# A nanobody against a Pantoea tail fiber assembly protein

A tryptophan on a loop near the C-terminus is the landmark of this site on a tail fiber assembly protein from Pantoea. It lies beside a helical surface that mixes glutamates with nonpolar side chains.

Target sequence: MNITGPSDYLADTTTQAPATAFDKWDGEKWVTDGDAQQQSLLDAAASEKSAGVSEVNGITQAWQTQLLSGIITDADKATLTTWMKYVQAVQAADITNAPAISWPKTPE

Starting nanobody: QVQLVESGGGLVRTGGSLRLSCAASGSPFSPYEMKWYRQAPGLQREWIATIYSNGVIEYASSVEGRFTGSRENEETVYLYLNNLEPEDTAVYYCEVRFRLSNETYWGQGTQVTVSS

The predicted pose of the binder on its target:
Amino acid sequence: MNITGPSDYLADTTTQAPATAFDKWDGEKWVTDGDAQQQSLLDAAASEKSAGVSEVNGITQAWQTQLLSGIITDADKATLTTWMKYVQAVQAADITNAPAISWPKTPE
Amino acid sequence: QVQLVESGGGLVRTGGSLRLSCAASGSPFSPYEMKWYRQAPGLQREWIATIYSNGVIEYASSVEGRFTGSRENEETVYLYLNNLEPEDTAVYYCEVRFRLSNETYWGQGTQVTVSS
């Protein structure tokens, strides 16, 4: 079907608004593009994972430097190990069911 | 050691404005999602707004156009309440989820009272 004028098409579409940011017009009604919506949720989860790992690097930066410099205490080395195992668990976390994600428990 | 401090409530006349604030701290991770709710006496808690980490803000239809959220920094959000009416009288609550957390934290709430 060829839309002959913008006012005809826009008038019809302006009385029917999308319900979500991922709705697309199929020529008769708005329908949710479930693949686009799920991809956006996966992208957000991946971004949260990446940003969280970067925050762990900030938290542990001094201990990492002390390890390389040979001055880290045994207690701080154990703490650093705990955080690095946490990073491994975060990287391995399953985000395919975003936004319903179970993150590893944050170290004390 | 997580601390969530809400403030900015008070008594205002119909048509008035208030700015609510919510500051979250005490987690090793930055606040990620921050939400506003309100609860009037005898009613269920009502979702008002969600301030996403990417700066997108969603509003409940009951307040859209009158209330504006903003995020000053990772730890602090505001809710600007404009054109207040007596039906907006409620305790306003902030809820925060920190990055990579499975749990959320709530503030004590701040009272907003709108007189005619």

All structures here are computed, and each reported effect is a prediction drawn from them, not a measurement. Numbering is sequential along each chain, with no antibody scheme applied.

Initially, the binder's CDR3 sets Leu100 and Asn102 against that tryptophan, Trp103, while its Arg97 and Arg99 pair with target Glu48 and Glu55, respectively. CDR1 contributes Pro28, Phe29, Ser30 and Tyr32. Each round mutates the current lead, the best design so far, and is judged against it.

## Round 1: P28G and N102D

With P28G and N102D in place, predicted binding falls sharply. In the starting design, Pro28 rests on target Trp83, while Asn102 lies against target Ser102 and Trp103 and hydrogen-bonds to the Trp103 backbone. The mutant cannot be placed reliably. Glycine loosens a loop and aspartate lacks the amide's hydrogen-bond donor, so either could be responsible.

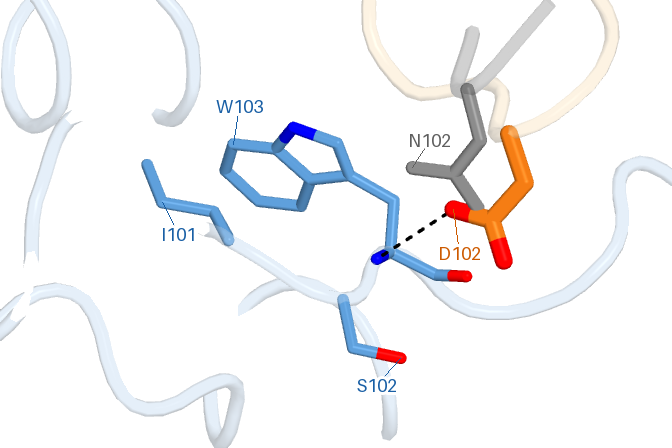
N102D near target Ile101, Ser102 and Trp103, with the old side chain gray, the new one orange and target residues blue. Throughout, dashed lines are the polar contacts of just the one model drawn; a bond that most other predictions lack is treated as absent in the text.

## Round 2: Y32N

The Y32N mutant is expected to bind more avidly than the current lead, and replaces it. Tyr32 only leans on target Glu48; asparagine keeps that contact and adds a hydrogen bond. A short amide plausibly suits this carboxylate better than a bulky ring. The binder also shifts, drawing Pro28 off target Trp83 and Arg99 off target Gly52.

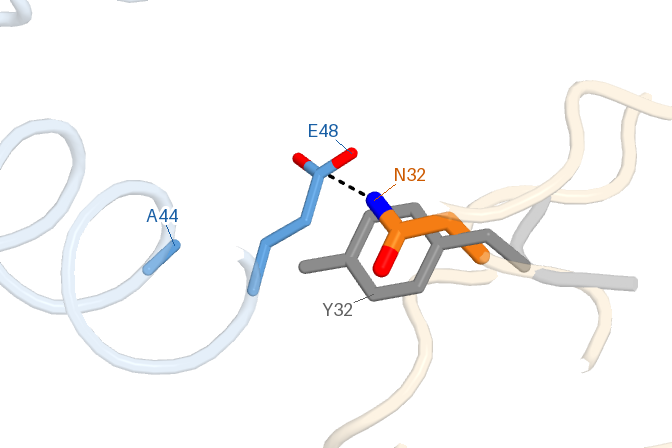
Y32N beside target Ala44 and Glu48.

## Round 3: P28K and S30D

In the presence of P28K and S30D, modelled binding is greatly diminished. The lead's Pro28 now touches target Ile59, and Ser30 hydrogen-bonds to target Glu55 through both backbone and side chain. The mutant's position is uncertain. Aspartate may repel Glu55, and lysine may suit the nonpolar contact poorly, but the effects are not separated.

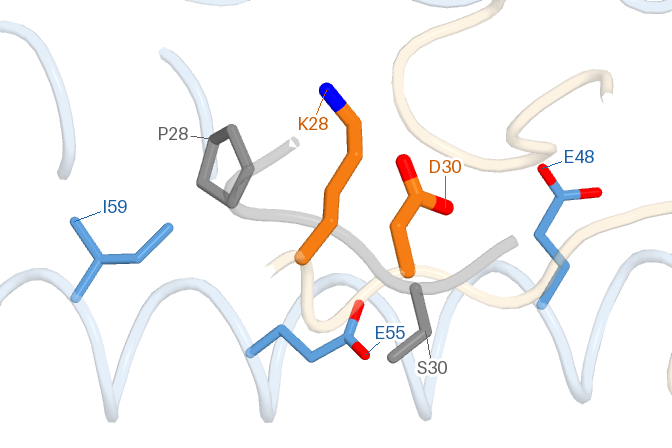
P28K and S30D laid onto the earlier pose, with target Glu48, Glu55 and Ile59.

## Round 4: N54D

N54D leaves predicted binding about level with the current lead, which is retained. Neither asparagine nor aspartate at this CDR2 position makes lasting contact with the target, which probably explains why the added charge matters little.

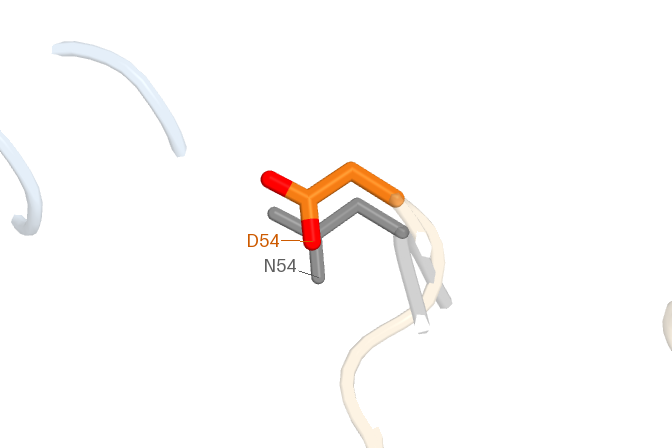
N54D, with no target residue near enough to draw.

## Round 5: N32R and N102G

Together, N32R and N102G are likely a major setback for predicted binding. They remove the amides that hydrogen-bond to target Glu48 and the target Trp103 backbone, and no dependable complex emerges. Arginine could in principle pair with Glu48, but its own effect cannot be distinguished from the loss of Asn102.

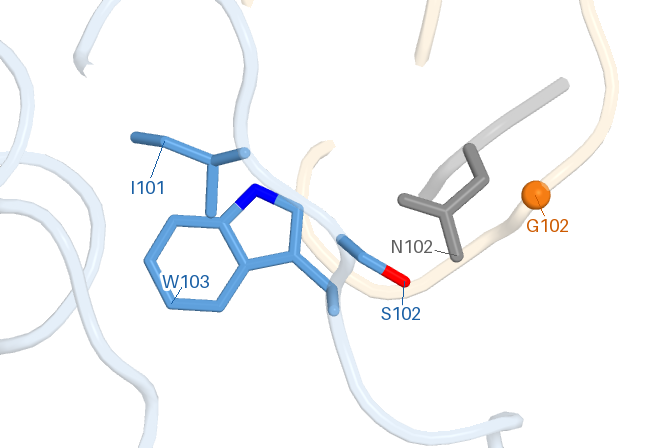
N102G laid onto the earlier pose, near target Ile101, Ser102 and Trp103.

## Round 6: R97N

In the R97N variant, computed recognition of the target is much poorer. Arg97 of CDR3 forms a salt bridge with target Glu48, and with asparagine the model finds no convincing arrangement. The short, neutral amide that serves at binder position 32 seems unable to replace a long cation here.

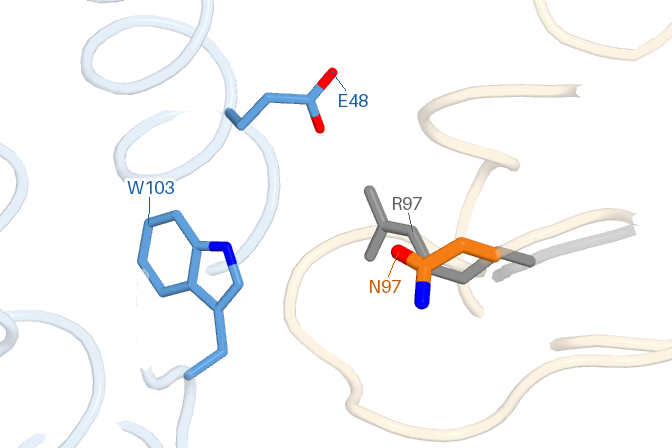
R97N with target Glu48 and Trp103.

## Round 7: R97Q

With R97Q, predicted binding again drops steeply. Glutamine reaches farther than asparagine but cannot form the salt bridge to target Glu48 either, and the docking remains unresolved. Polarity and a little more length appear insufficient without the charge.

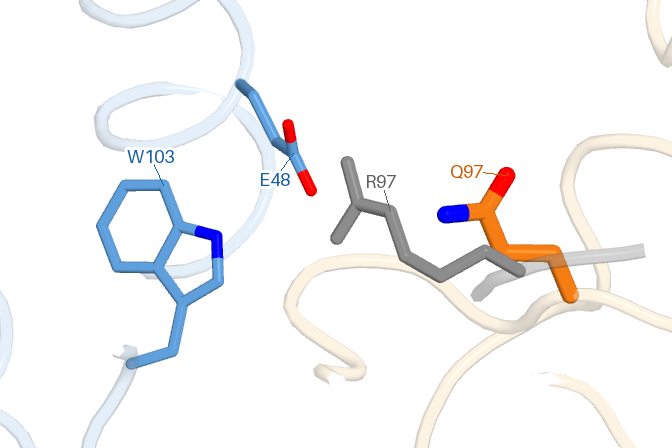
R97Q with target Glu48 and Trp103.

## Round 8: F29L and N54D

The F29L and N54D double mutant should, by prediction, bind more avidly, and it becomes the current lead with both mutations. In CDR1, Phe29 spreads across target Gly52, Glu55, Val56, Ile59, Trp83 and Thr106; leucine keeps only Glu55 and Thr106. The binder resettles, bringing Pro28 against target Trp83 and Thr106.

Asp54 still stays clear of the target and made little difference alone, so F29L is the probable source of the gain. The smaller side chain may let the loop seat better, even though it touches less.

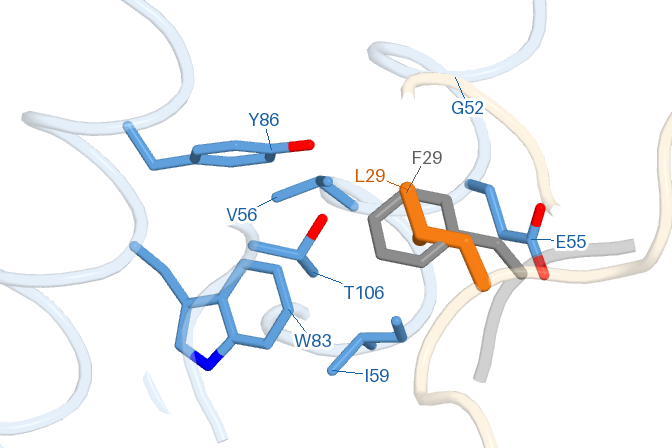
F29L among target Gly52, Glu55, Val56, Ile59, Trp83, Tyr86 and Thr106.

## Round 9: R97K

With R97K present, predicted binding is diminished. Lysine preserves the salt bridge to target Glu48, and the binder's Leu100 gains contact with target Tyr86, but Asn32 loses its hydrogen bond to Glu48. The loss is milder than with the neutral amides. Charge thus seems to do much of the work, while arginine's broad guanidinium may better arrange the groups sharing this glutamate.

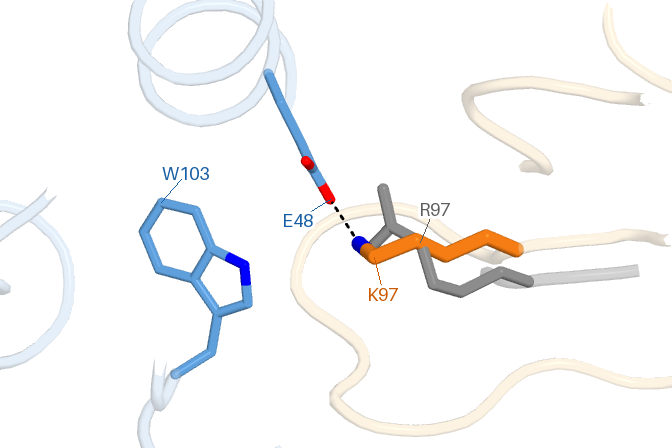
R97K with target Glu48 and Trp103.

## Round 10: L100Q and N102V

With L100Q and N102V, computed binding deteriorates markedly. The lead's Leu100 nestles among target Glu48, Gly52, Val90 and Trp103, its backbone hydrogen-bonded to Glu48. Glutamine keeps most of this and adds hydrogen bonds to target Tyr86, Thr106 and the backbone of Glu48 and Lys49, while the binder's Leu29 gains contact with Tyr86. Val102, however, merely grazes target Ile101 and Trp103, without asparagine's hydrogen bond.

The new bonds do not rescue the pair. Burying a polar amide, losing Asn102, or both may be the cost.

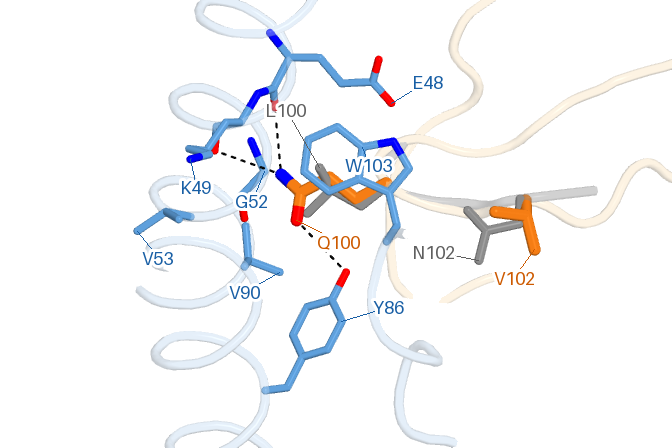
L100Q and N102V with target Glu48, Lys49, Gly52, Val53, Tyr86, Val90 and Trp103.

## Round 11: R99K and N102P

Combining R99K with N102P is predicted to be a severe setback. The lead's Arg99 lies over target Ala51 and forms a salt bridge with target Glu55. Lysine retains the charge, whereas proline removes the amide bonded to target Trp103 and constrains CDR3. With no trustworthy model of the complex, neither change can be singled out.

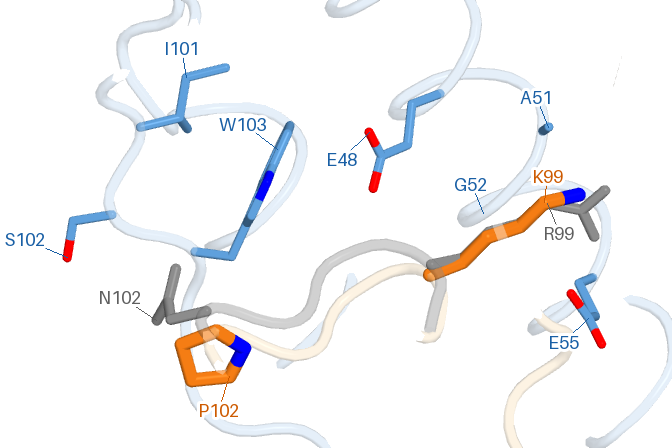
R99K and N102P laid onto the earlier pose, with target Glu48, Ala51, Gly52, Glu55, Ile101, Ser102 and Trp103.

## Round 12: R99H

In the R99H variant, predicted recognition is far poorer, and the binder has no well-defined placement. Histidine is shorter than arginine and mostly uncharged at neutral pH, so it probably cannot sustain the salt bridge to target Glu55.

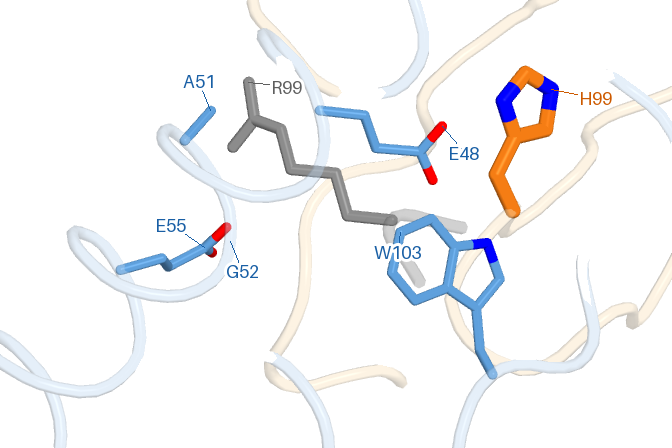
R99H laid onto the earlier pose, with target Glu48, Ala51, Gly52, Glu55 and Trp103.

## Round 13: S30Y and L100V

With S30Y and L100V in place, modelled binding falls a long way. Tyrosine puts a large ring where serine hydrogen-bonds to target Glu55, and valine shortens the side chain reaching toward target Val90 and Trp103. The complex is too uncertain to show whether crowding, underfilling or both are involved.

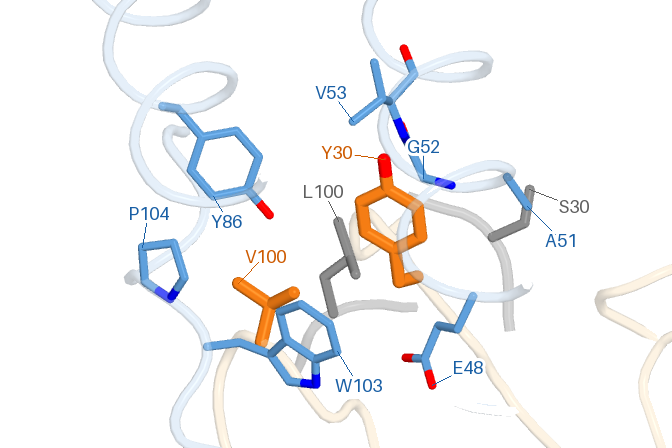
S30Y and L100V laid onto the earlier pose, with target Glu48, Ala51, Gly52, Val53, Tyr86, Trp103 and Pro104.

## Round 14: R97I

The R97I mutant is expected to bind far less avidly than the current lead. Isoleucine offers target Glu48 neither a charge nor a side-chain hydrogen bond, and no credible docking results. This fits the inference that the position needs a cation.

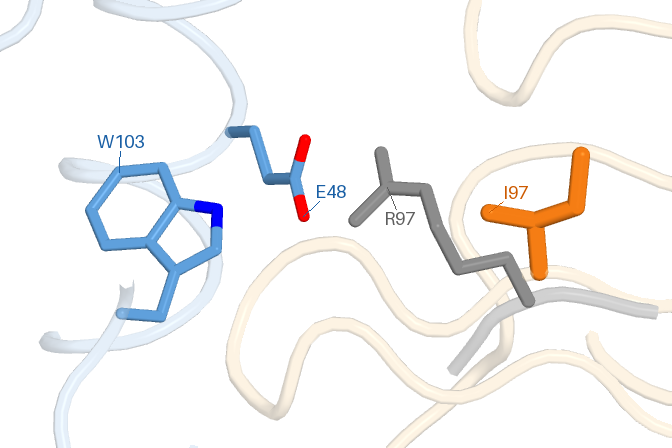
R97I laid onto the earlier pose, with target Glu48 and Trp103.

## Round 15: L100R

In the presence of L100R, computed binding is much weakened, and the model cannot settle on a complex. Despite the nearby glutamates, Leu100 occupies a largely nonpolar recess by target Gly52, Val90 and Trp103. A long, charged side chain is probably hard to bury there.

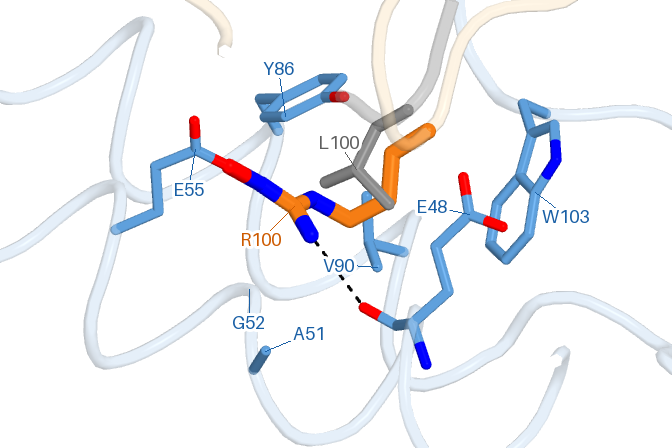
L100R among target Glu48, Ala51, Gly52, Glu55, Tyr86, Val90 and Trp103.

## Round 16: S30Y

S30Y alone makes predicted binding deteriorate sharply. Serine's hydrogen bonds to target Glu55 vanish, and tyrosine finds no stable partner. The binder shifts and Leu29 leaves target Thr106; framework Glu74 moves away from the like-charged Glu55, but that does not compensate. The ring seems too large for this spot. Since it suffices for a large loss, round 13 says little about valine at position 100.

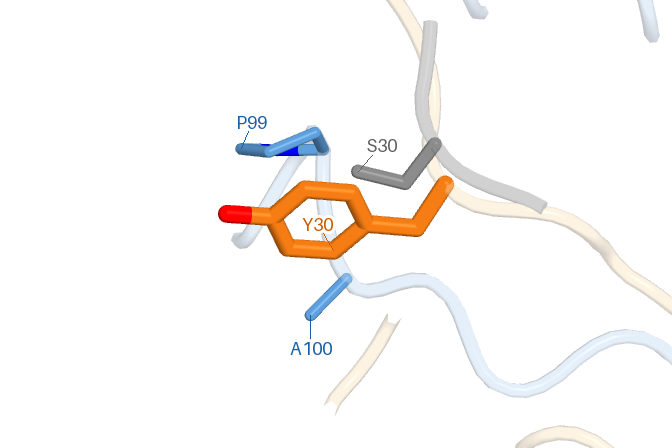
S30Y with the old binder laid onto the new pose, near target Pro99 and Ala100.

## Round 17: P28I and L29A

P28I with L29A is likely a large step down in predicted binding. The lead's Pro28 contacts target Trp83 and Thr106, and Leu29 contacts target Glu55 and Thr106; the mutant's orientation is undetermined. Alanine may be too small, or the loop may need proline's rigidity.

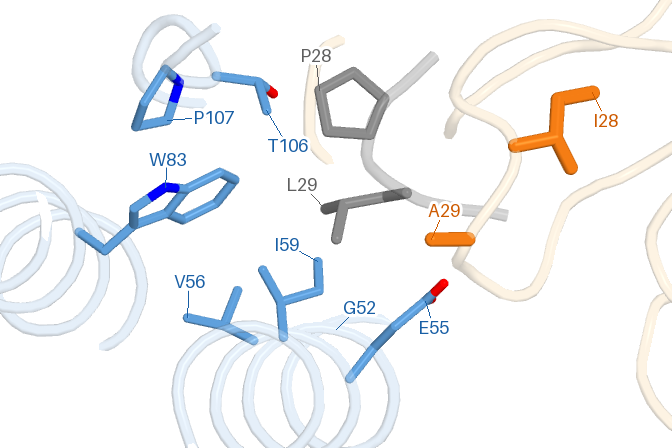
P28I and L29A laid onto the earlier pose, with target Gly52, Glu55, Val56, Ile59, Trp83, Thr106 and Pro107.

## Round 18: L100M

In the L100M variant, predicted recognition is essentially intact, and the lead stays unchanged. The binder shifts, but methionine keeps the backbone hydrogen bond to target Glu48 and the contacts with Gly52, Val90 and Trp103. It trades packing against target Glu48 for Lys49 and Tyr86, and adds a backbone hydrogen bond to Tyr86. A flexible nonpolar chain apparently fills the recess about as well as leucine.

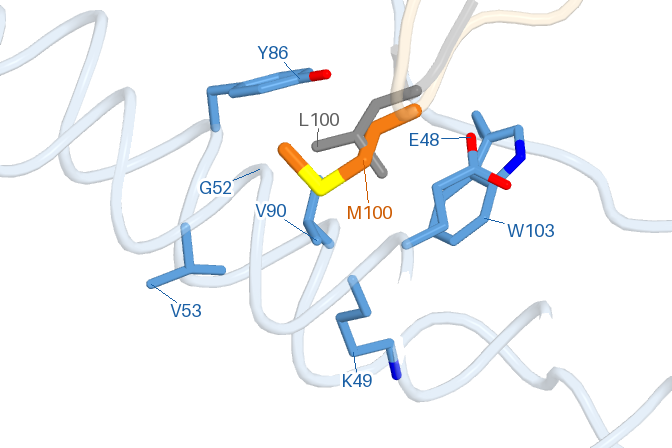
L100M among target Glu48, Lys49, Gly52, Val53, Tyr86, Val90 and Trp103.

## The final design and what the target wants

The best design overall comes from round 8 and carries F29L, Y32N and N54D. Its interface is modelled with confidence, and it is predicted to bind far better than the starting nanobody.

Final sequence: QVQLVESGGGLVRTGGSLRLSCAASGSPLSPNEMKWYRQAPGLQREWIATIYSDGVIEYASSVEGRFTGSRENEETVYLYLNNLEPEDTAVYYCEVRFRLSNETYWGQGTQVTVSS

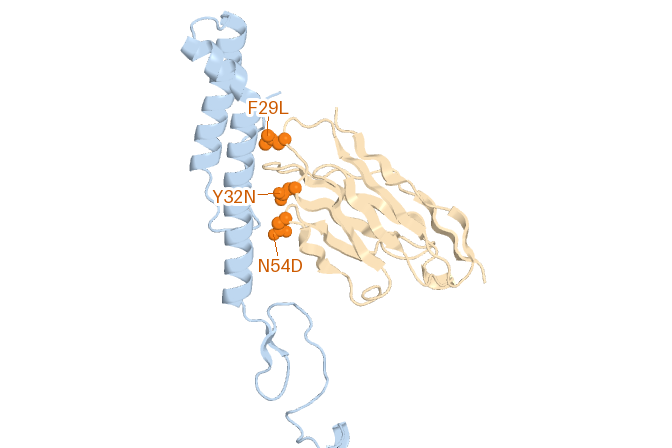
The final complex, with the target pale blue, the binder pale orange and side chains that differ from the start as orange spheres.

The predictions favor dedicated partners for the target's glutamates: Arg97 and Asn32 for Glu48, and Arg99 and the small, polar Ser30 for Glu55. Between them, binder position 100 needs a nonpolar side chain, leucine or methionine, against target Val90 and Trp103. Leucine appears preferable to phenylalanine at binder position 29, while position 54 accepts asparagine or aspartate.

The binder's Pro28, against target Trp83, and Asn102, bonded to the target Trp103 backbone, seem worth keeping, although both were changed only alongside other mutations. The predictions argue against neutral residues or even lysine at binder position 97, histidine at 99, arginine at 100 and tyrosine at 30.